# Fitting a minibinder to the strands of a Bacteroidota helix-turn-helix regulator

A tyrosine on one of the target's strands, just past a short loop, is the landmark of this site. Around it lie other tyrosines, a histidine and several charged side chains. The target is a helix-turn-helix transcriptional regulator from Bacteroidota, and its partner is a helical minibinder of 65 residues.

Target sequence: MTLKEMQEIYVQDGFTVLKFINDKNEPIWFNRPVDKTCIQMHFCLYDESILHYGPHYSRTLTFDNSMMLYNPDTDLPINLEIPPRGRHITFIFSIKRFHSFFSQVADHIPFLNEENRHKKYYLDKALSPSEVLVLNQIMDEQKHNSMQKLYLKAKAYEMLCLYFGETSDDKQSCPFLDSEENVERIKKAKKIIIDRMAEPPSLQQLADEVGLSVSKLKEGFKHLYGESVFNFLLDYKLEYARKQLLSRKYNVSEISLQVGYSTASHFISAFKKKYGTTPKQYILSTS

Starting binder: SYEERIRRQLRRYFSKEYAEKYFRFILRKYGEEEYERIAEILESPDNSGEFFILDLALDLWAEER

Backbone model:
């Protein structure tokens, strides 16, 4: 039985992306065998994720942080707990595939050295604004209907370049986001608009709640998430609505109201623009 | 003593019962001659201690499987 909160994205032989979205009000669990020739990279994009290592030890990965694991001595299965509304991405590489990607830059990546191939490697790293942007674009891939798979592959490769690259992209980012406190305020703003999607605060109210000027909220949010606050919320509403259609519990009019559209007509138009079909046709195609 | 320092550090990660289980595993796996090195790793201000604990947990879990 496929876990519906998880999407598996095949990038190429030896490189797989797992995308997790928990829209339930309860935790979900995901377990997957992963053999010792593989590297795991875990990215938390909302609140926290919990990785379990046997019955007595776990690590909490807080949002906008990452953990990379390579253990050539033993299989390292994924035992992942995702709290309510959690968002998480996992990259799984074979070490052989990884080496083929980065052989020309091996000097910059410690475990690519031939002497280090048989050594364990663990890394905790806070995600840069550029990395968070790319990961959020992977989360919101439904905008690219027919080109969806290619887009996701491109973003997965871009994430590798950012994560392992020598570039100074983060140093050329918004100076406002250099402050850890300001990054946390922008992350809080995201959480607020998601939690109140049907009746979201005004931009001024949102700015006041997170302790920022409207100008700094707009700039920081767009830099960190790649879209305006409004467009981010619109995309979130439409994805939520898509999932509600699949539940078969509500008609189109009810769903449009749940996500805060004043008329079903506006909802239908927006849904069609994003997904390429009307909500009614979408339901019929999934029957 | 190095033993007391290791036990203190393990209590940051585990309950009393599990901290003792992991201490005994450290003794069995490494021996007393490694206590100074292990205490220094666990007390390190960087992430070395957390990674040592992760690796220890993985090794014990693999042994019990």
């Amino acid at each position: 039985m496929t876990l519906k909160e998880m999407q598996e994205i095949y990038v190429q032989d030896g490189f797989t992306v797992l995308k997790f979205i928990n829209d339930k009000n309860e935790p979900i669990w995901f377990n997957r065998p992963v053999d010792k020739t593989c590297i795991q990279m875990h990215f938390c994009l909302y609140d926290e994720s919990i990785l379990h290592y046997g019955p007595h030890y776990s690590r909490t990965l807080t949002f906008d942080n990452s953990m990379m694991l390579y253990n050539p001595d033993t299989d390292l299965p994924i035992n992942l707990e995702i709290p309510p509304r959690g968002r998480h991405i996992t990259f799984i590489f074979s070490i052989k595939r990884f080496h083929s990607f980065f052989s020309q830059v091996a000097d910059h990546i410690p475990f690519l050295n031939e002497e280090n191939r048989h050594k364990k490697y663990y890394l905790d790293k806070a995600l840069s604004p550029s990395e968070v942007l790319v990961l959020n674009q992977i989360m919101d891939e439904q905008k690219h209907n027919s080109m969806q798979k290619l887009y996701l592959k491109a973003k997965a490769y871009e994430m590798l370049c950012l994560y392992f690259g020598e570039t100074s992209d983060d140093k050329q980012s918004c100076p406002f986001l250099d402050s850890e406190e300001n990054v946390e305020r922008i992350k809080k703003a995201k959480k607020i608009i998601i939690d109140r999607m049907a009746e979201p605060p005004s931009l001024q109210q949102l700015a006041d709640e997170v302790g920022l000027s409207v100008s700094k909220l707009k700039e920081g949010f767009k830099h960190l998430y790649g879209e305006s606050v409004f467009n981010f919320l619109l995309d979130y509403k439409l994805e939520y609505a898509r999932k509600q259609l699949l539940s078969r519990k509500y008609n189109v009019s009810e769903i449009s109201l749940q996500v805060g559209y004043s008329t079903a007509s506006h909802f239908i138009s927006a849904f069609k623009k994003k997904y390429g079909t009307t909500p009614k046709q979408y339901i019929l195609s999934t029957s | 003593s190095y033993e007391e320092r290791i036990r203190r550090q393990l209590r940051r990660y585990f309950s009393k019962e599990y901290a003792e289980k992991y201490f005994r595993f450290i003794l069995r796996k490494y021996g007393e001659e490694e206590y100074e090195r292990i205490a220094e790793i666990l007390e390190s201000p960087d992430n070395s201690g957390e990674f040592f604990i992760l690796d220890l947990a993985l090794d014990l879990w693999a042994e019990e499987r």

The binder meets the site mainly through helix 4, which lies against target Tyr53, Tyr57 and Tyr122. All structures and binding effects here, however plausible, are computed rather than measured. Each step makes one or more swaps in the template, meaning the best design so far, and is judged against it.

## 1. Tyr18→Val

Binder Tyr18, on helix 2, rests against target His56 and hydrogen-bonds to it. With valine in its place the modelled interaction gets stronger, and this variant becomes the template.

Valine gives up the hydrogen bond but still touches His56. Elsewhere, binder Phe14 reaches His56, binder Asn47 bonds to target Asp124, and binder Glu50 gains a backbone hydrogen bond with target Tyr57. The smaller side chain may let the whole binder settle more comfortably.

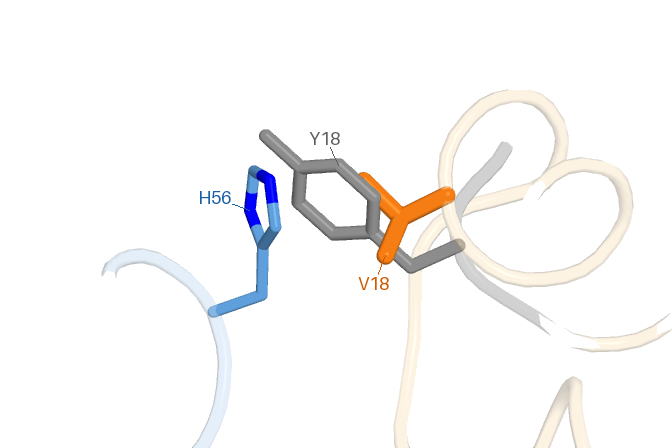
Tyr18→Val beside target His56, with the old side chain gray, the new one orange and the target blue. Each close-up shows one of several predicted models, with close polar atoms joined by dashes; the text follows the consensus of the predictions, so the two can differ.

## 2. Ala57→Met

Binder Ala57, on helix 4, sets its methyl group against target Tyr57. Predicted affinity falls sharply with methionine, so alanine stays.

The variant cannot be placed reliably on the target, leaving no new contacts to read. Most likely the helix lies too close to the tyrosine to admit a long side chain.

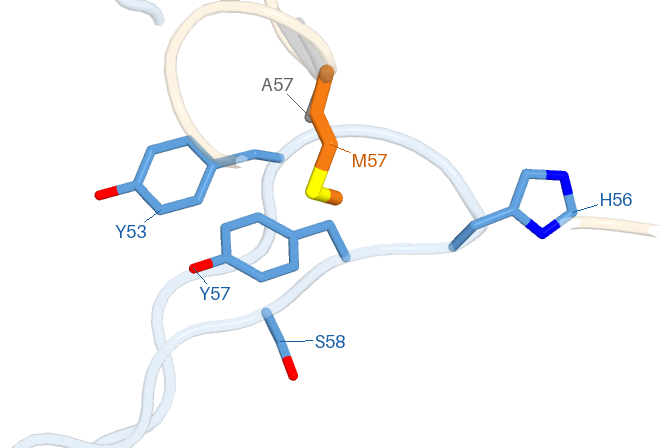
Ala57→Met laid onto the template's pose, with target Tyr53, His56, Tyr57 and Ser58.

## 3. Glu50→Trp

Besides its backbone hydrogen bond, binder Glu50 on helix 4 forms a salt bridge with target Arg59, while sitting near the like charge of target Asp124. The tryptophan variant comes out behind in the prediction and is dropped.

The indole lies against target Arg59 and Met67, and binder Trp61 shifts from target Pro77 to Pro55. The added surface apparently does not repay the lost salt bridge, even with the repulsion from Asp124 gone.

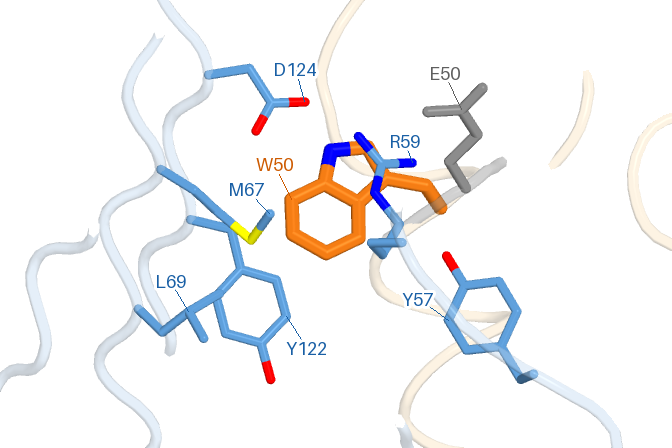
Glu50→Trp among target Tyr57, Arg59, Met67 and Asp124.

## 4. Asp59→Asn

Binder Asp59, on helix 4, pairs with target Lys120 in the starting model but has no consistent partner in the current template. Predicted binding is reduced by the neutral amide, and aspartate is retained.

Asparagine finds no partner either. Binder Asn47 loses its bond to target Asp124, and binder Asp55 loses its packing against target Tyr122. Local contacts do not explain the result, though a longer-range attraction to Lys120 could matter.

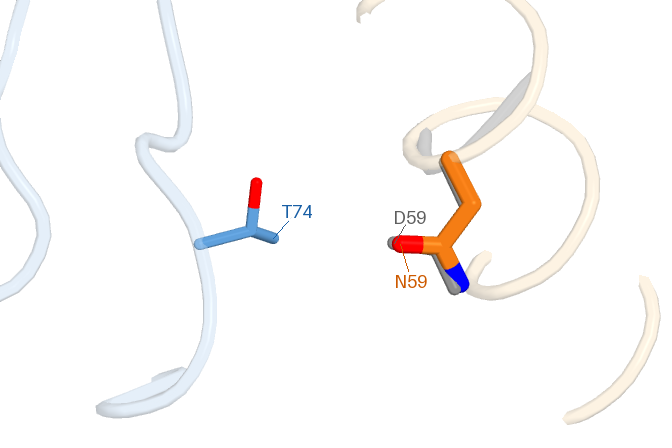
Asp59→Asn, shown with target Thr74.

## 5. Asn47→Lys/Phe51→Tyr

Both positions are on helix 4. Binder Asn47 hydrogen-bonds to target Asp124, while binder Phe51 lies across target Arg59, Tyr122, Leu123 and Asp124. The double swap is superior by the score, and both changes enter the template.

Lys47 forms a salt bridge with Asp124, although it also approaches the positive Arg59. Tyr51 keeps the contacts with Tyr122 and Asp124 and adds a hydrogen bond to the Asp124 backbone. Better polar pairing around this aspartate is a plausible cause, but neither swap can be credited separately.

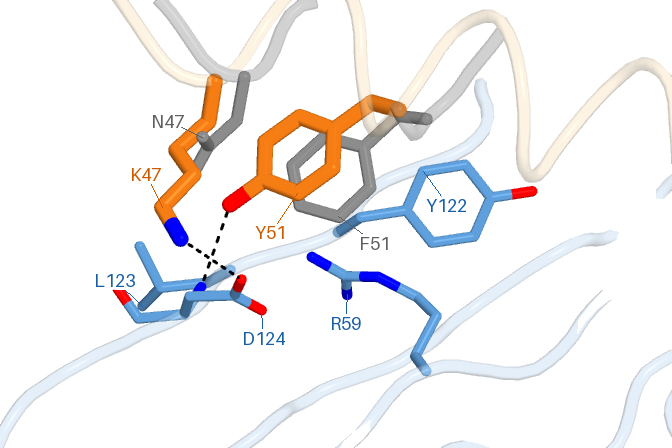
Asn47→Lys/Phe51→Tyr facing target Arg59, Tyr122, Leu123 and Asp124.

## 6. Phe14→Met/Arg65→Val

Binder Phe14, in a loop, leans on target His56 and Tyr57, and the binder's terminal Arg65 touches target Pro77. The modelled interaction gets weaker with the two swaps, and neither is kept.

Met14 only grazes His56 and Tyr57, Val65 has no lasting contact, and binder Leu58 parts from target Tyr53. A flexible methionine may be a poor substitute for a flat ring among aromatic neighbours, but either swap could contribute.

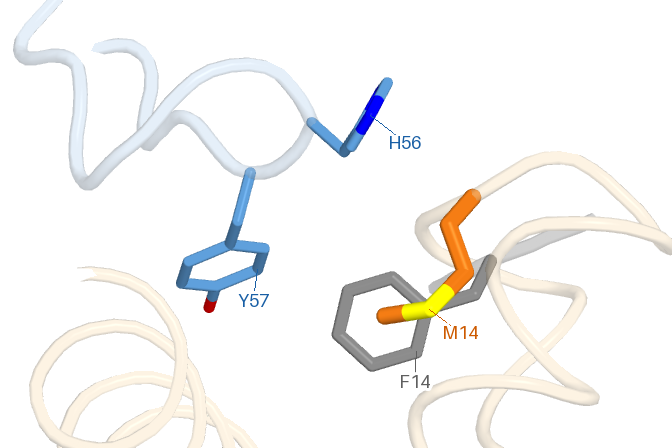
The Phe14→Met swap next to target His56 and Tyr57.

## 7. Glu50→Met

Binder Glu50 still pairs with target Arg59, close to target Asp124. Methionine, similar in length but uncharged, proves inferior by the score, so the template stands.

Met50 touches Arg59 without offering it a countercharge, and the salt bridge from binder Lys47 to Asp124 disappears too. Taken with the tryptophan result, this suggests that the negative charge is worth more here than nonpolar contact.

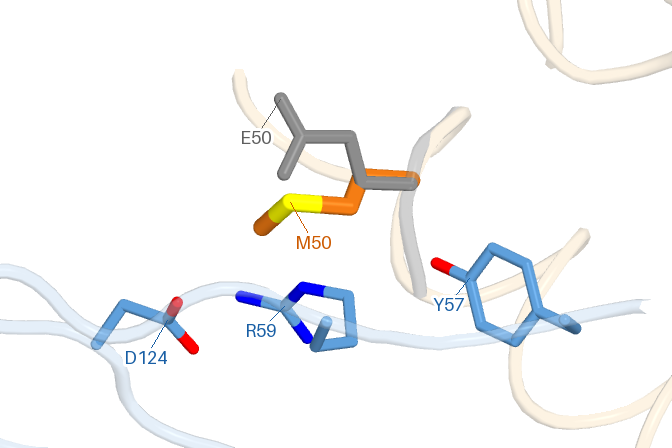
Glu50→Met with target Tyr57, Arg59 and Asp124.

## 8. Trp61→Asn

Binder Trp61, late in helix 4, spreads over target Tyr53, Gly54, Pro77 and Asn79. Predicted binding is essentially unchanged with asparagine, and the template keeps tryptophan.

Asn61 trades that packing for a hydrogen bond to the Tyr53 backbone. The bond may compensate, or the indole may contribute less than its broad footprint suggests.

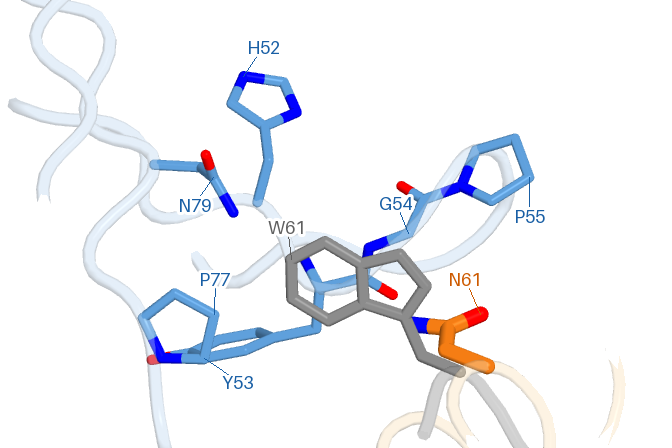
Trp61→Asn near target Tyr53, Gly54, Pro77 and Asn79.

## 9. Arg65→Met

Binder Arg65, resting on target Pro77, is now changed alone. The variant comes out about level in the prediction and is not adopted.

Methionine makes no persistent contact, so the touch on Pro77 looks dispensable. That points toward Phe14→Met as the costly swap in step 6, although valine at position 65 need not behave like methionine.

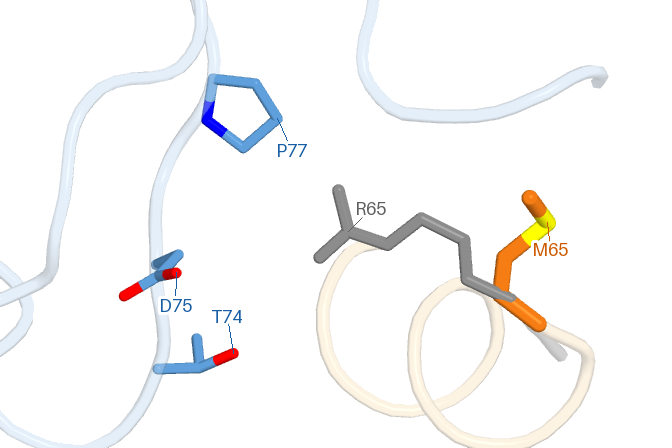
Arg65→Met alongside target Thr74, Asp75 and Pro77.

## 10. Ala57→Tyr

This swap puts an aromatic ring where binder Ala57 meets target Tyr57. The variant comes out far behind in the prediction, and alanine remains.

As with methionine, no trustworthy bound arrangement emerges. That a flexible chain and a rigid ring fare alike argues for a simple lack of room.

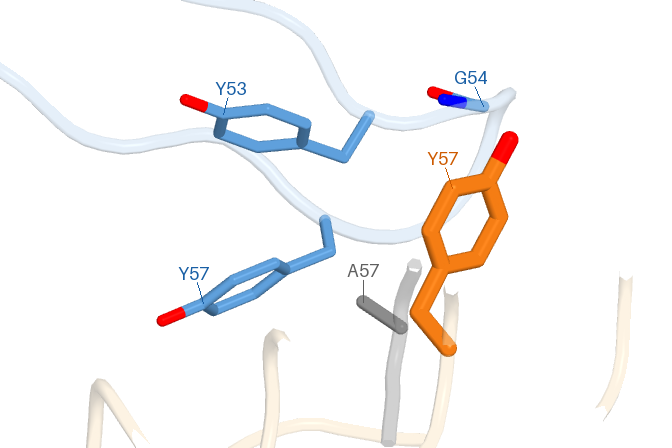
Ala57→Tyr laid onto the template's pose, with target Tyr53, Gly54 and Tyr57.

## 11. Leu58→Ile

Binder Leu58, on helix 4, sits against target Tyr53 and Leu76. Predicted affinity rises with its isomer, and Ile58 is carried forward.

Isoleucine holds both contacts and also reaches target Tyr122, while binder Arg65 gains a hydrogen bond to the backbone of target Asp75. Size and hydrophobicity hardly change, so moving the branch point probably gives a better fit to this nonpolar patch.

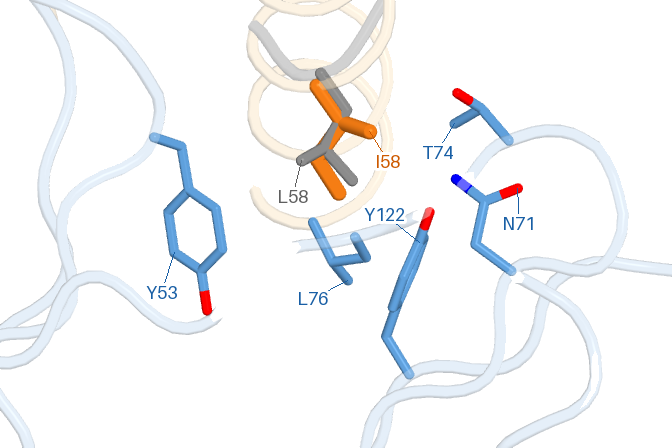
Leu58→Ile among target Tyr53, Leu76 and Tyr122.

## 12. Trp61→Tyr

In the new template, binder Trp61 still covers target Tyr53, Gly54, Pro77 and Asn79. With tyrosine the modelled interaction is about as strong as before, and the template is left alone.

The smaller ring keeps only Tyr53 and Gly54, and binder Arg65 loses its bond to target Asp75. Position 61 again seems tolerant, with no evident need to reach Pro77 or Asn79.

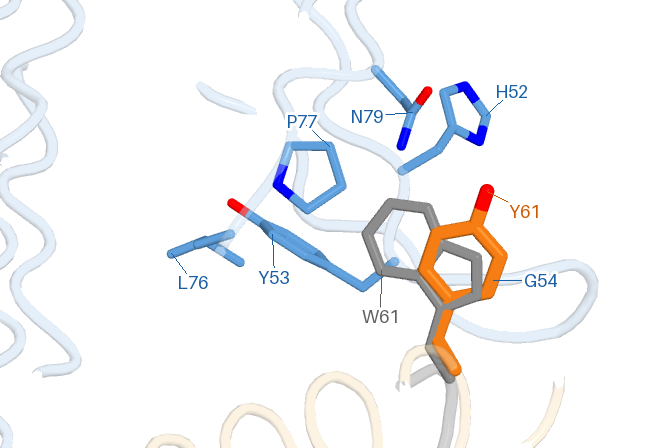
Trp61→Tyr beside target Tyr53, Gly54, Pro77 and Asn79.

## 13. Leu54→Glu

Binder Leu54, midway along helix 4, is nested among target Tyr53, Tyr57, Arg59 and Tyr122. Predicted binding is greatly reduced by glutamate, and the swap is discarded.

Glu54 does find partners, hydrogen-bonding to Tyr57 and forming a salt bridge with Arg59. However, it loses Tyr122, and binder Tyr51 loses its bond to the backbone of target Asp124. Stripping water from a carboxylate to place it among aromatic rings probably costs more than the new bonds return.

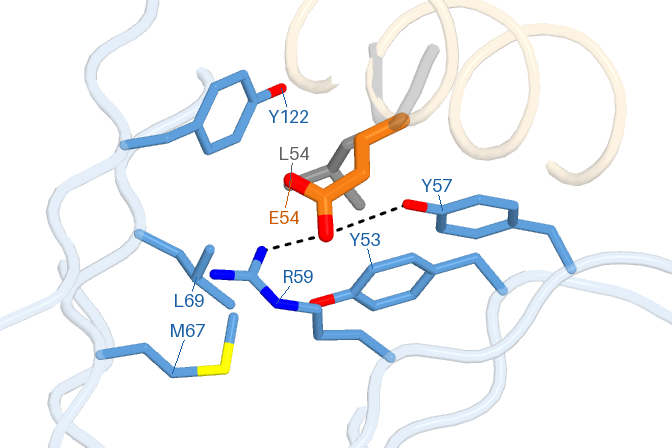
Leu54→Glu surrounded by target Tyr53, Tyr57, Arg59 and Tyr122.

## 14. Leu54→Ile/Trp61→Tyr

Binder Leu54, among the target's tyrosines, changes together with binder Trp61, which spans target Tyr53, Gly54, Pro77 and Asn79. Predicted affinity holds roughly steady, and the template keeps its own residues.

Ile54 retains target Tyr53, Tyr57 and Arg59, while Tyr61 lies on target Gly54 and Pro55. Binder positions 54 and 58 both lose target Tyr122, but binder Tyr13 and Tyr22 pick up target Tyr57 and His56, respectively. These shifts may cancel. Since Trp61→Tyr alone is also neutral, position 54 appears to accept another branched hydrophobic residue.

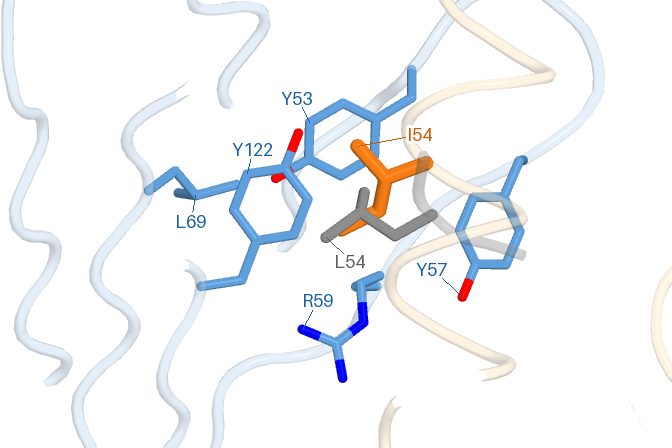
The Leu54→Ile swap with target Tyr53, Tyr57, Arg59 and Tyr122.

## What the target asks of a binder

The best design is the template from step 11, carrying Tyr18→Val/Asn47→Lys/Phe51→Tyr/Leu58→Ile. It comes out far ahead of the start in the prediction, and its interface is modelled with confidence.

Final binder: SYEERIRRQLRRYFSKEVAEKYFRFILRKYGEEEYERIAEILESPDKSGEYFILDLAIDLWAEER

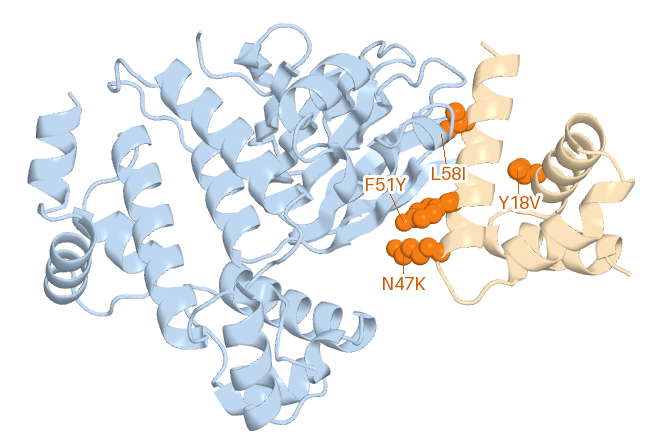
The whole final complex, with the target pale blue, the binder pale orange and the side chains that differ from the start as orange spheres.

The predictions favor a helix that presents a compact nonpolar face to target Tyr53, Tyr57 and Tyr122. On the binder, that means leucine or perhaps isoleucine at 54, a small alanine at 57 and isoleucine at 58. Beside target His56, they prefer valine to tyrosine at binder position 18, and probably an aromatic ring at 14.

Around this core they favor matched polar groups: binder Glu50 against target Arg59, and binder Lys47 and Tyr51, taken together, against target Asp124. Binder Asp55 and Asp59 both pair with target Lys120 in the final model, though only Asp59 is probed by a swap. Binder positions 61 and 65 allow more freedom.

The changes to avoid are those with a predicted cost: removing the negative charge at binder position 50 or 59 and, above all, adding bulk at 57 or burying a carboxylate at 54.